The target is a DinB family protein from Paenibacillus.

Target sequence: MSRIQINQLLLQWDHIWDKEEWTVPVATALEGLTAKEAAWVPPGGANTIWQTLNHMNYYNERLLCRLTGTSFDKPARSTNEGTFGHPGDPEDSEGWQAAVGQAKSIAQDLRTTLAALTDKDLERPYVSSTLGHELPIWIMHDAYHAGQIVLVRKLLGTWRT

Starting minibinder sequence: MEEFPKVGINLEDVKTDEDLEDAVDIIFRFSDAGALSGGLSQKSANELAKLLRKLYKERKAQQ

Modelled complex:
Amino acid sequence: MSRIQINQLLLQWDHIWDKEEWTVPVATALEGLTAKEAAWVPPGGANTIWQTLNHMNYYNERLLCRLTGTSFDKPARSTNEGTFGHPGDPEDSEGWQAAVGQAKSIAQDLRTTLAALTDKDLERPYVSSTLGHELPIWIMHDAYHAGQIVLVRKLLGTWRT
Amino acid sequence: MEEFPKVGINLEDVKTDEDLEDAVDIIFRFSDAGALSGGLSQKSANELAKLLRKLYKERKAQQ
């Protein structure tokens, strides 16, 4: 069975999540963050890093459930900004580490799930679209937010200093 | 190109709970939360998703 497109998705996934080359992957963007930093409110009303990670965890878990055919047990959020959740608690180190752990666990499961697909699976419908059209867009979402996380860390003055 | 490529959701394709959630994923992707789509404000995306869920529920109740 052909796997050319799947291998390309896996290459992209790995550089998005934990292989630094041109861009900063998610795992690197999260490395060494404290709850205090994650809950820091940027100027201009931008989301906290904690809110951005909540949003990523929501959609990555949804994608995992969609690909594995399991029920997504979280309440349907009626708004997109609701997926960002609470801005975080600067004193809750355990809560922050749990959110990071969740992100990494979902990402490991997503990679395993993507690796089990074949190019034929990419023809599966995704409402009016196909899985093959949607997956590259969906996984790029994590790279977009990794860039936002790095930017907020730069605003804090703590990125690679 | 003679015709601009069409991107969107055909309502007739929203037949199952899975289709509905797929459609909401796409709607929220079009939101202007980071100028990702550039054409749909986050408020408008939320109202469209709410309307779509309402229509889906009504049609399902009629079956």

All structures and binding effects here are computed predictions that experiments would have to confirm.

The first mutant changes the binder's R to D at position 29, in helix 2, where arginine forms a salt bridge with the target's E134 and lies against I137. May I ask whether this is bad news for predicted binding?

Result: Yes, it's bad news. No reliable pose emerges, and the starting design remains the running best. Aspartate probably repels E134 and is too short to cover I137.

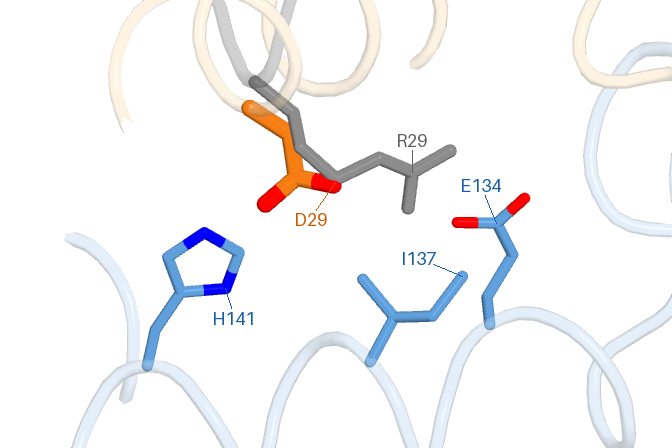
R to D at position 29 near the target's E134, I137 and H141, with the old side chain gray, the new one orange and target residues blue. In every panel, a dashed line is a polar contact in that particular model; only those that persist from model to model count as bonds in the text.

The binder's E21, in helix 2, hydrogen-bonds with the target's R62 through backbone. Tighter or looser binding after E to R at position 21?

Result: Looser, the prediction says, with no dependable pose, so the mutation is dropped. A positive charge beside R62 may be unwelcome.

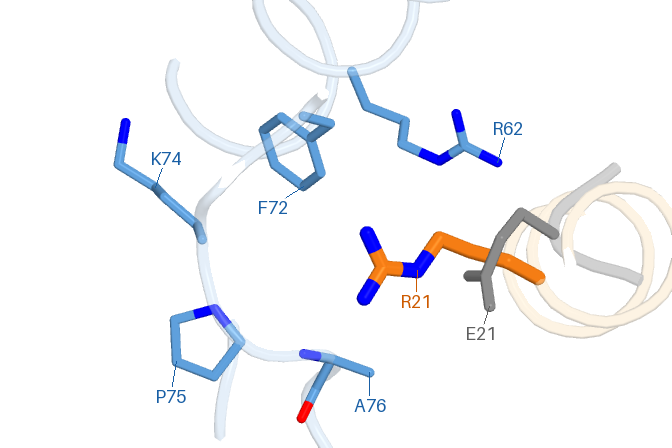
E to R at position 21, with the target's R62, F72 and K74.

Now take D to L at position 22, F to E at 28 and L to M at 36. D22 pairs with the target's R62 and R66 and touches Y126 and V127; F28 rests on T79 and N80, and L36 on Y144. Does this mutant lose affinity?

Result: Yes, predicted affinity is lost, and the pose is uncertain. Removing salt bridges or an aromatic ring could each hurt, but their effects cannot be separated.

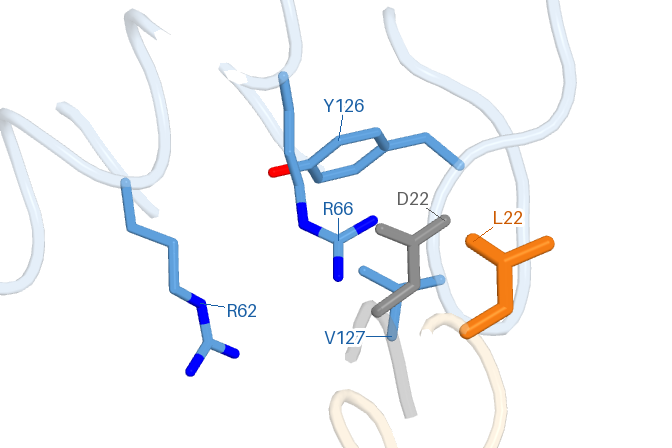
D to L at position 22, with the target's R62, R66, Y126 and V127.

Consider N to Q at position 10, L to I at 36 and R to A at 53. N10 has a backbone hydrogen bond with the target's S128, L36 meets Y144, and R53 grazes A76 and R77. Would you estimate that binding improves, suffers or holds?

Result: It likely suffers. The model finds no convincing pose, and the contacts single out no culprit.

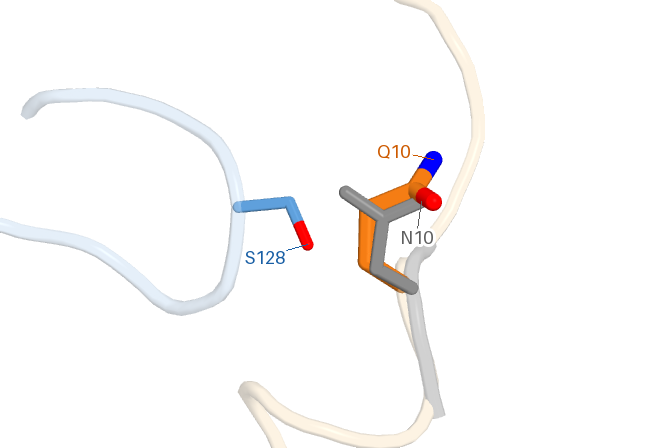
N to Q at position 10, with the target's S128.

Two loop mutations follow, D to S at position 13 and G to A at 34. D13 touches the target's V127 and hydrogen-bonds to S128, while G34 brushes Y144. Does this mutant bind more tightly than the running best?

Result: No, less tightly by prediction, and without a trustworthy pose. Serine may fall short of S128, or alanine may strain the loop. The starting design still stands.

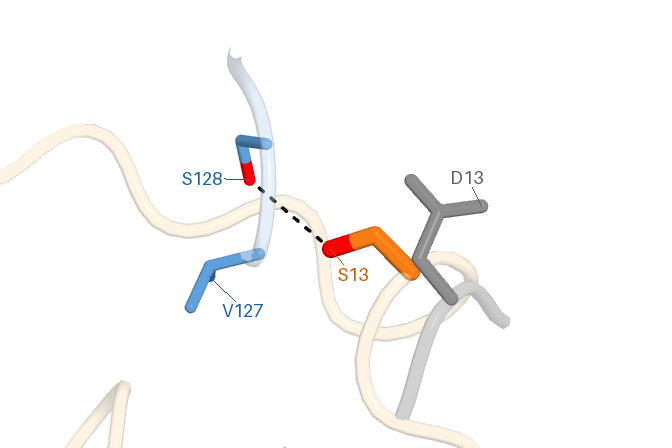
D to S at position 13, with the target's V127 and S128.

Try D to L at position 25, R to M at 29 and L to Q at 36. D25 pairs with the target's R62, hydrogen-bonds to Y126 and touches W138; R29 meets E134 and I137, and L36 meets Y144. How is the thermodynamic favourability of binding affected?

Result: It is predicted to go up, making this the running best. L25 nestles against the target's Y58, Y59, R62 and W138, and M29 against Y59, W138 and H141, while Q36 has no lasting contact. Covering this aromatic patch with nonpolar side chains plausibly outweighs two lost salt bridges, though no mutation is tested alone.

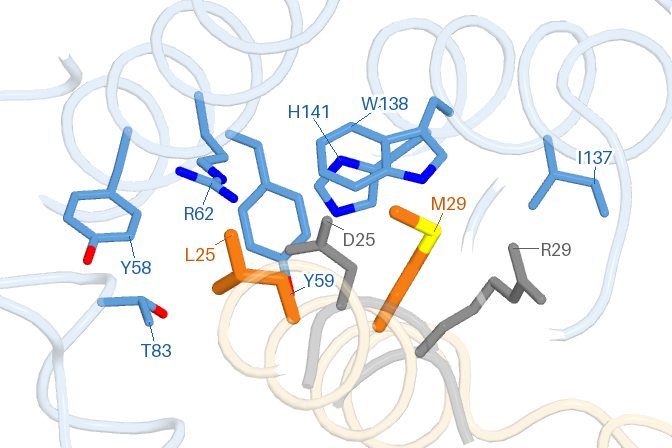
D to L at position 25 and R to M at 29, with the target's Y58, Y59, R62, W138 and H141.

Next come F to L at position 4, D to N at 19 and L to Y at 25. F4 has no regular target contact, D19 now pairs with the target's R66, and L25 sits in the aromatic patch. Is this bad news for binding?

Result: Yes, the prediction worsens and gives no reliable pose, so all three are discarded. Tyrosine may crowd the patch, and asparagine cannot form a salt bridge.

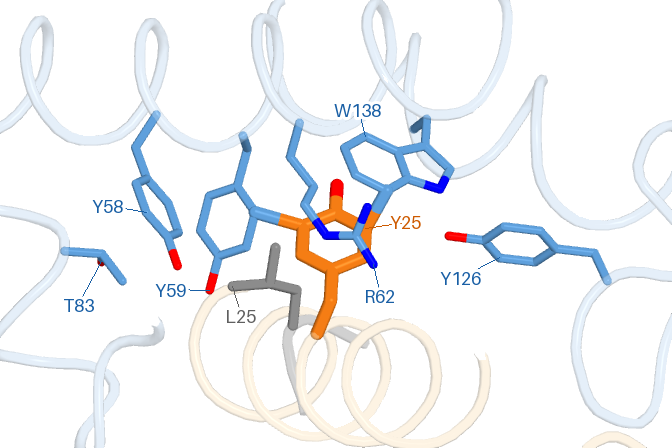
L to Y at position 25, with the target's Y58, Y59, R62 and W138.

The binder's D22 pairs with the target's R62 and R66, F28 lies along S78, T79, N80 and T83, and A33 just reaches Y144. Tighter or looser after D to S at position 22, F to W at 28 and A to M at 33?

Result: Tighter, as modelled, and all three join the running best. S22 hydrogen-bonds to the target's R66, W28 extends to R77, and M33 covers M140, H141 and Y144. The larger side chains probably bury enough surface to offset the lost salt bridges.

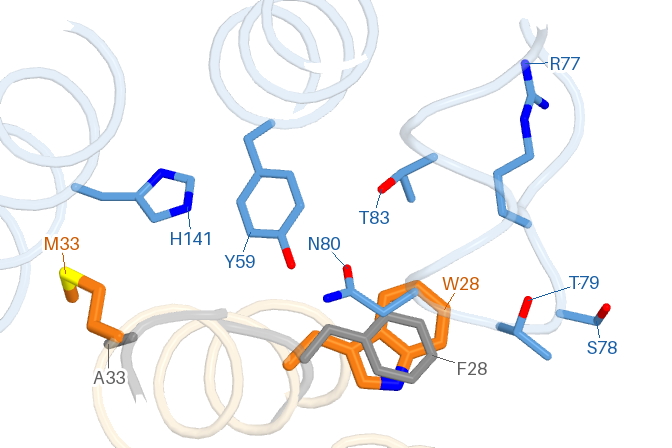
F to W at position 28 and A to M at 33, with the target's R77 through N80, T83 and H141.

Take P to K at position 5 and N to D at 46. P5 has no persistent target contact; N46, in helix 3, touches the target's T79 and hydrogen-bonds to E81 and the N80 backbone. Does this mutant lose affinity?

Result: No, it gains predicted affinity, and both mutations are kept. D46 retains T79 and N80 but gives up E81, and K5 makes no steady contact. Aspartate may accept the backbone hydrogen bond better, but the contacts leave the gain unexplained.

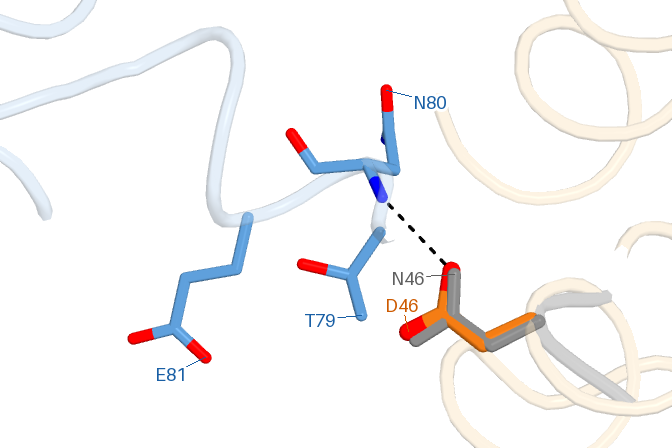
N to D at position 46, with the target's T79, N80 and E81.

Now change D to T at position 13, D to E at 19 and W to T at 28. D13 holds the target's V127 and S128, D19 pairs with R66, and W28 spans R77 through N80 and T83. Is binding improved, impaired or maintained?

Result: Likely impaired, and severely, with no credible pose. The running best stays. Losing tryptophan's broad ring is a plausible cause, though the other mutations may contribute.

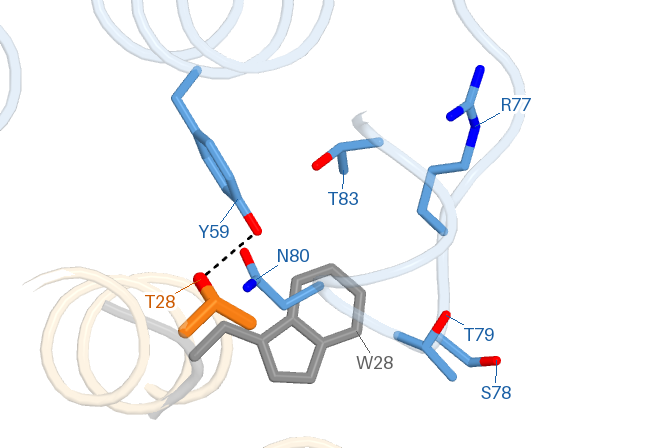
W to T at position 28, with the target's R77 through N80 and T83.

The binder's L20, in helix 2, has no stable contact with the target. Does L to V at position 20 give tighter binding than the running best?

Result: Yes, tighter in the prediction, so valine is carried forward. It makes no steady contact either, but the binder's E18 gains a salt bridge with the target's R62, while two backbone hydrogen bonds disappear. The effect is presumably indirect.

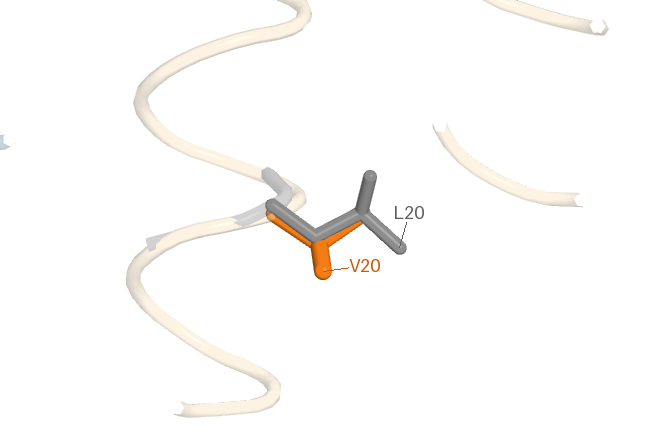
L to V at position 20, with no target residue close enough to draw.

The binder's E21 now leans on the target's R62, and W28 still covers R77 through N80 and T83. What happens to the favourability of binding with E to K at position 21 and W to Q at 28?

Result: It is computed to go down sharply, with no dependable pose, and neither mutation stays. Both echo earlier setbacks: a positive charge near R62, and a smaller, polar replacement for the ring.

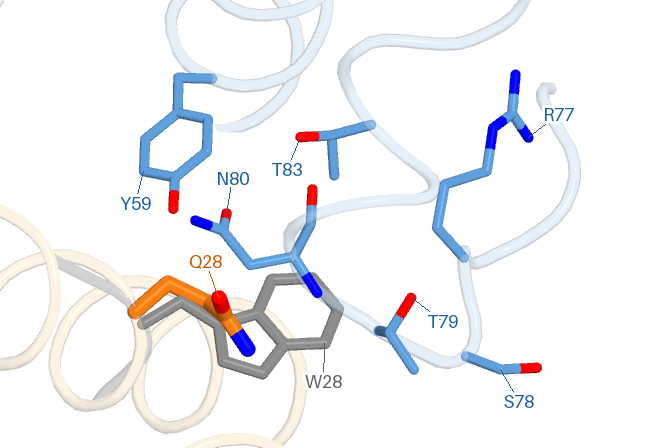
W to Q at position 28, overlaid on the earlier design's pose, with the target's R77 through N80 and T83.

The binder's loop residue Q36 only skims the target's Y144. Is Q to R at position 36 bad news for binding?

Result: Yes, very bad news by prediction, so glutamine stays. R36 finds no steady partner, the binder's D13 loses the target's S128, and E18 loses its salt bridge with R62. These distant losses suggest a shift in how the binder sits.

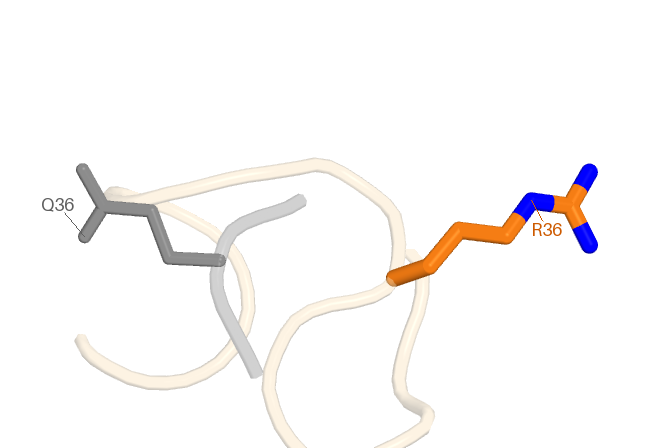
Q to R at position 36, with the old binder overlaid on the new pose and no target residue close enough to draw.

The binder's I26 touches the target's Y126, V127 and E134, while loop residues S37 and S41 have no regular partners. Tighter or looser after I to M at position 26, S to A at 37 and S to T at 41?

Result: Tighter, by computation, and this becomes the running best. M26 keeps Y126 and V127 but leaves E134, and A37 and T41 still have no regular partners. The binder's D32 gains a hydrogen bond to the target's N80, perhaps because the loop settles differently.

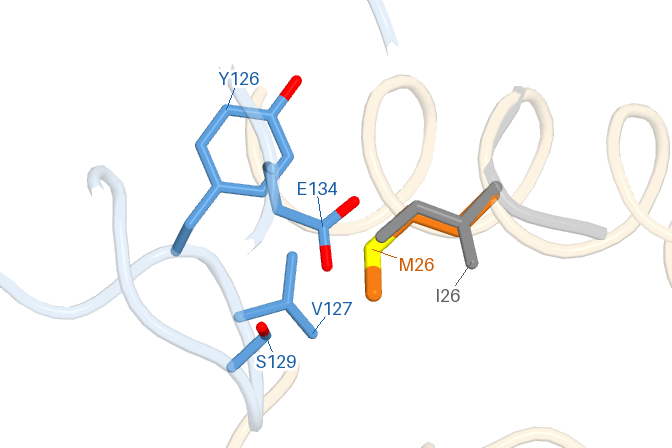
I to M at position 26, with the target's Y126, V127, S129 and E134.

Consider E to Q at position 3, N to E at 10 and D to P at 17. Only N10 has a steady contact, its backbone hydrogen bond with the target's S128. Does this mutant lose affinity?

Result: Yes, much predicted affinity is lost, and the mutant is set aside. E10 touches S128 without that bond, and the binder's D32 loses the target's N80. Proline might disturb the start of helix 2.

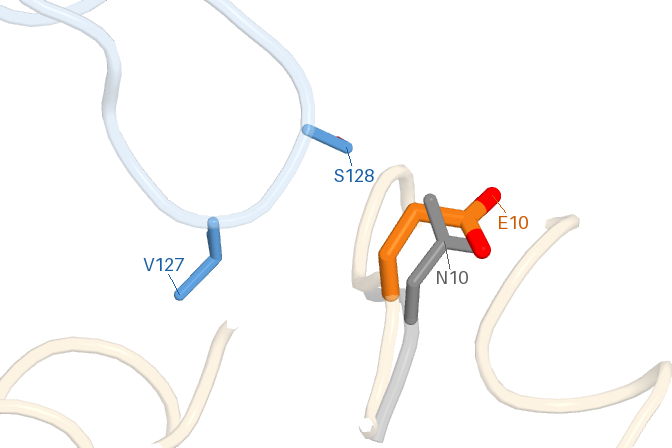
N to E at position 10, with the target's V127 and S128.

Now combine E to Q at position 3 and N to E at 10 with G to A at 38. N10 bonds with the target's S128, while E3 and G38 lack steady contacts. Would you expect binding to improve, suffer or hold?

Result: It likely suffers, so the running best is unchanged. E10 keeps the bond and also rests against S128, so the contacts offer no explanation.

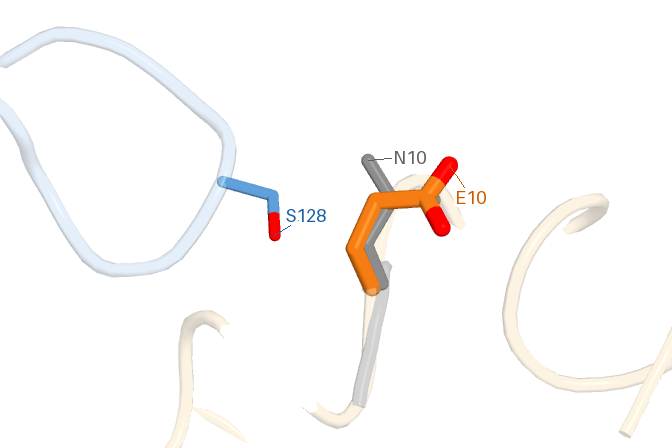
N to E at position 10, with the target's S128.

The binder's D46 touches the target's T79 and hydrogen-bonds to the N80 backbone. Does D to L at position 46 bind more tightly than the running best?

Result: No, far less tightly, as predicted, and aspartate stays. Leucine still meets T79 but loses the hydrogen bond, which suggests that this site needs a polar partner.

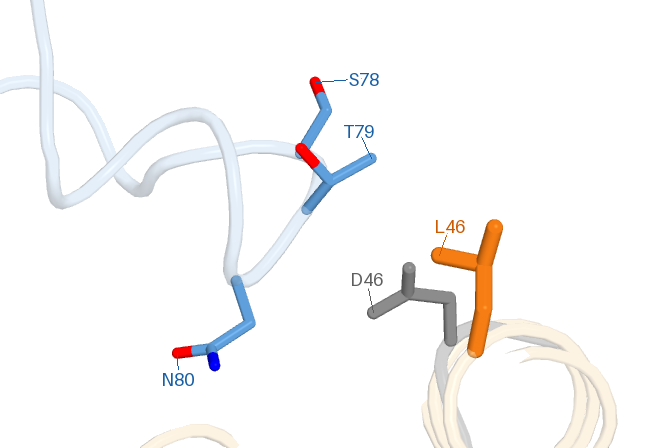
D to L at position 46, with the target's S78, T79 and N80.

The binder's G38 lies in the loop before helix 3, without a lasting target contact. How does G to A at position 38, by itself, affect the favourability of binding?

Result: It goes down steeply in the prediction, and glycine stays. A38 gains no partner, so the contacts do not explain the loss. The loop may need a backbone shape that only glycine adopts easily.

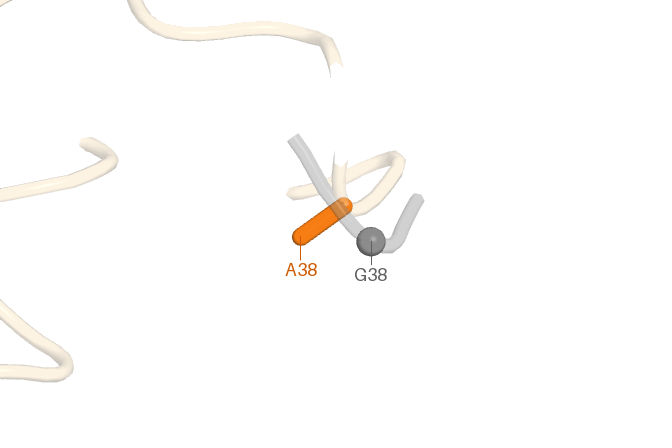
G to A at position 38, with no target residue close enough to draw.

The best design overall is the mutant that introduced M26, A37 and T41. It is predicted to bind far better than the start, with a confidently modelled interface.

Final sequence: MEEFKKVGINLEDVKTDEDVESAVLMIWMFSDMGAQAGGLTQKSADELAKLLRKLYKERKAQQ

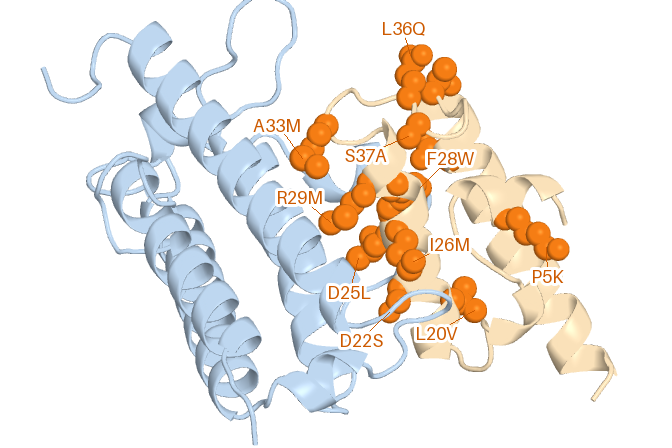
The final complex, with the target pale blue, the binder pale orange and side chains that differ from the start as orange spheres.

What does this target want from a binder? The predictions favor a nonpolar face on helix 2: leucine at 25 and methionine at 29 against the target's Y58, Y59, W138 and H141, methionine at 26 against Y126 and V127, and a large aromatic at 28 along R77 through N80 and T83. Methionine at 33 extends this face to Y144. Most of these arrived in combinations, so their individual worth is uncertain.

Around that core, the predictions favor polar partners: E18, D19, E21 and S22 by the target's R62 and R66, N10 and D13 at S128, D32 among H55, N80 and H141, and D46 at the N80 backbone. They disfavor a positive charge at binder position 21, aspartate at 29, smaller polar residues at 28 and leucine at 46. Even without steady target contacts, arginine at 36 and alanine at 38 carry large predicted costs.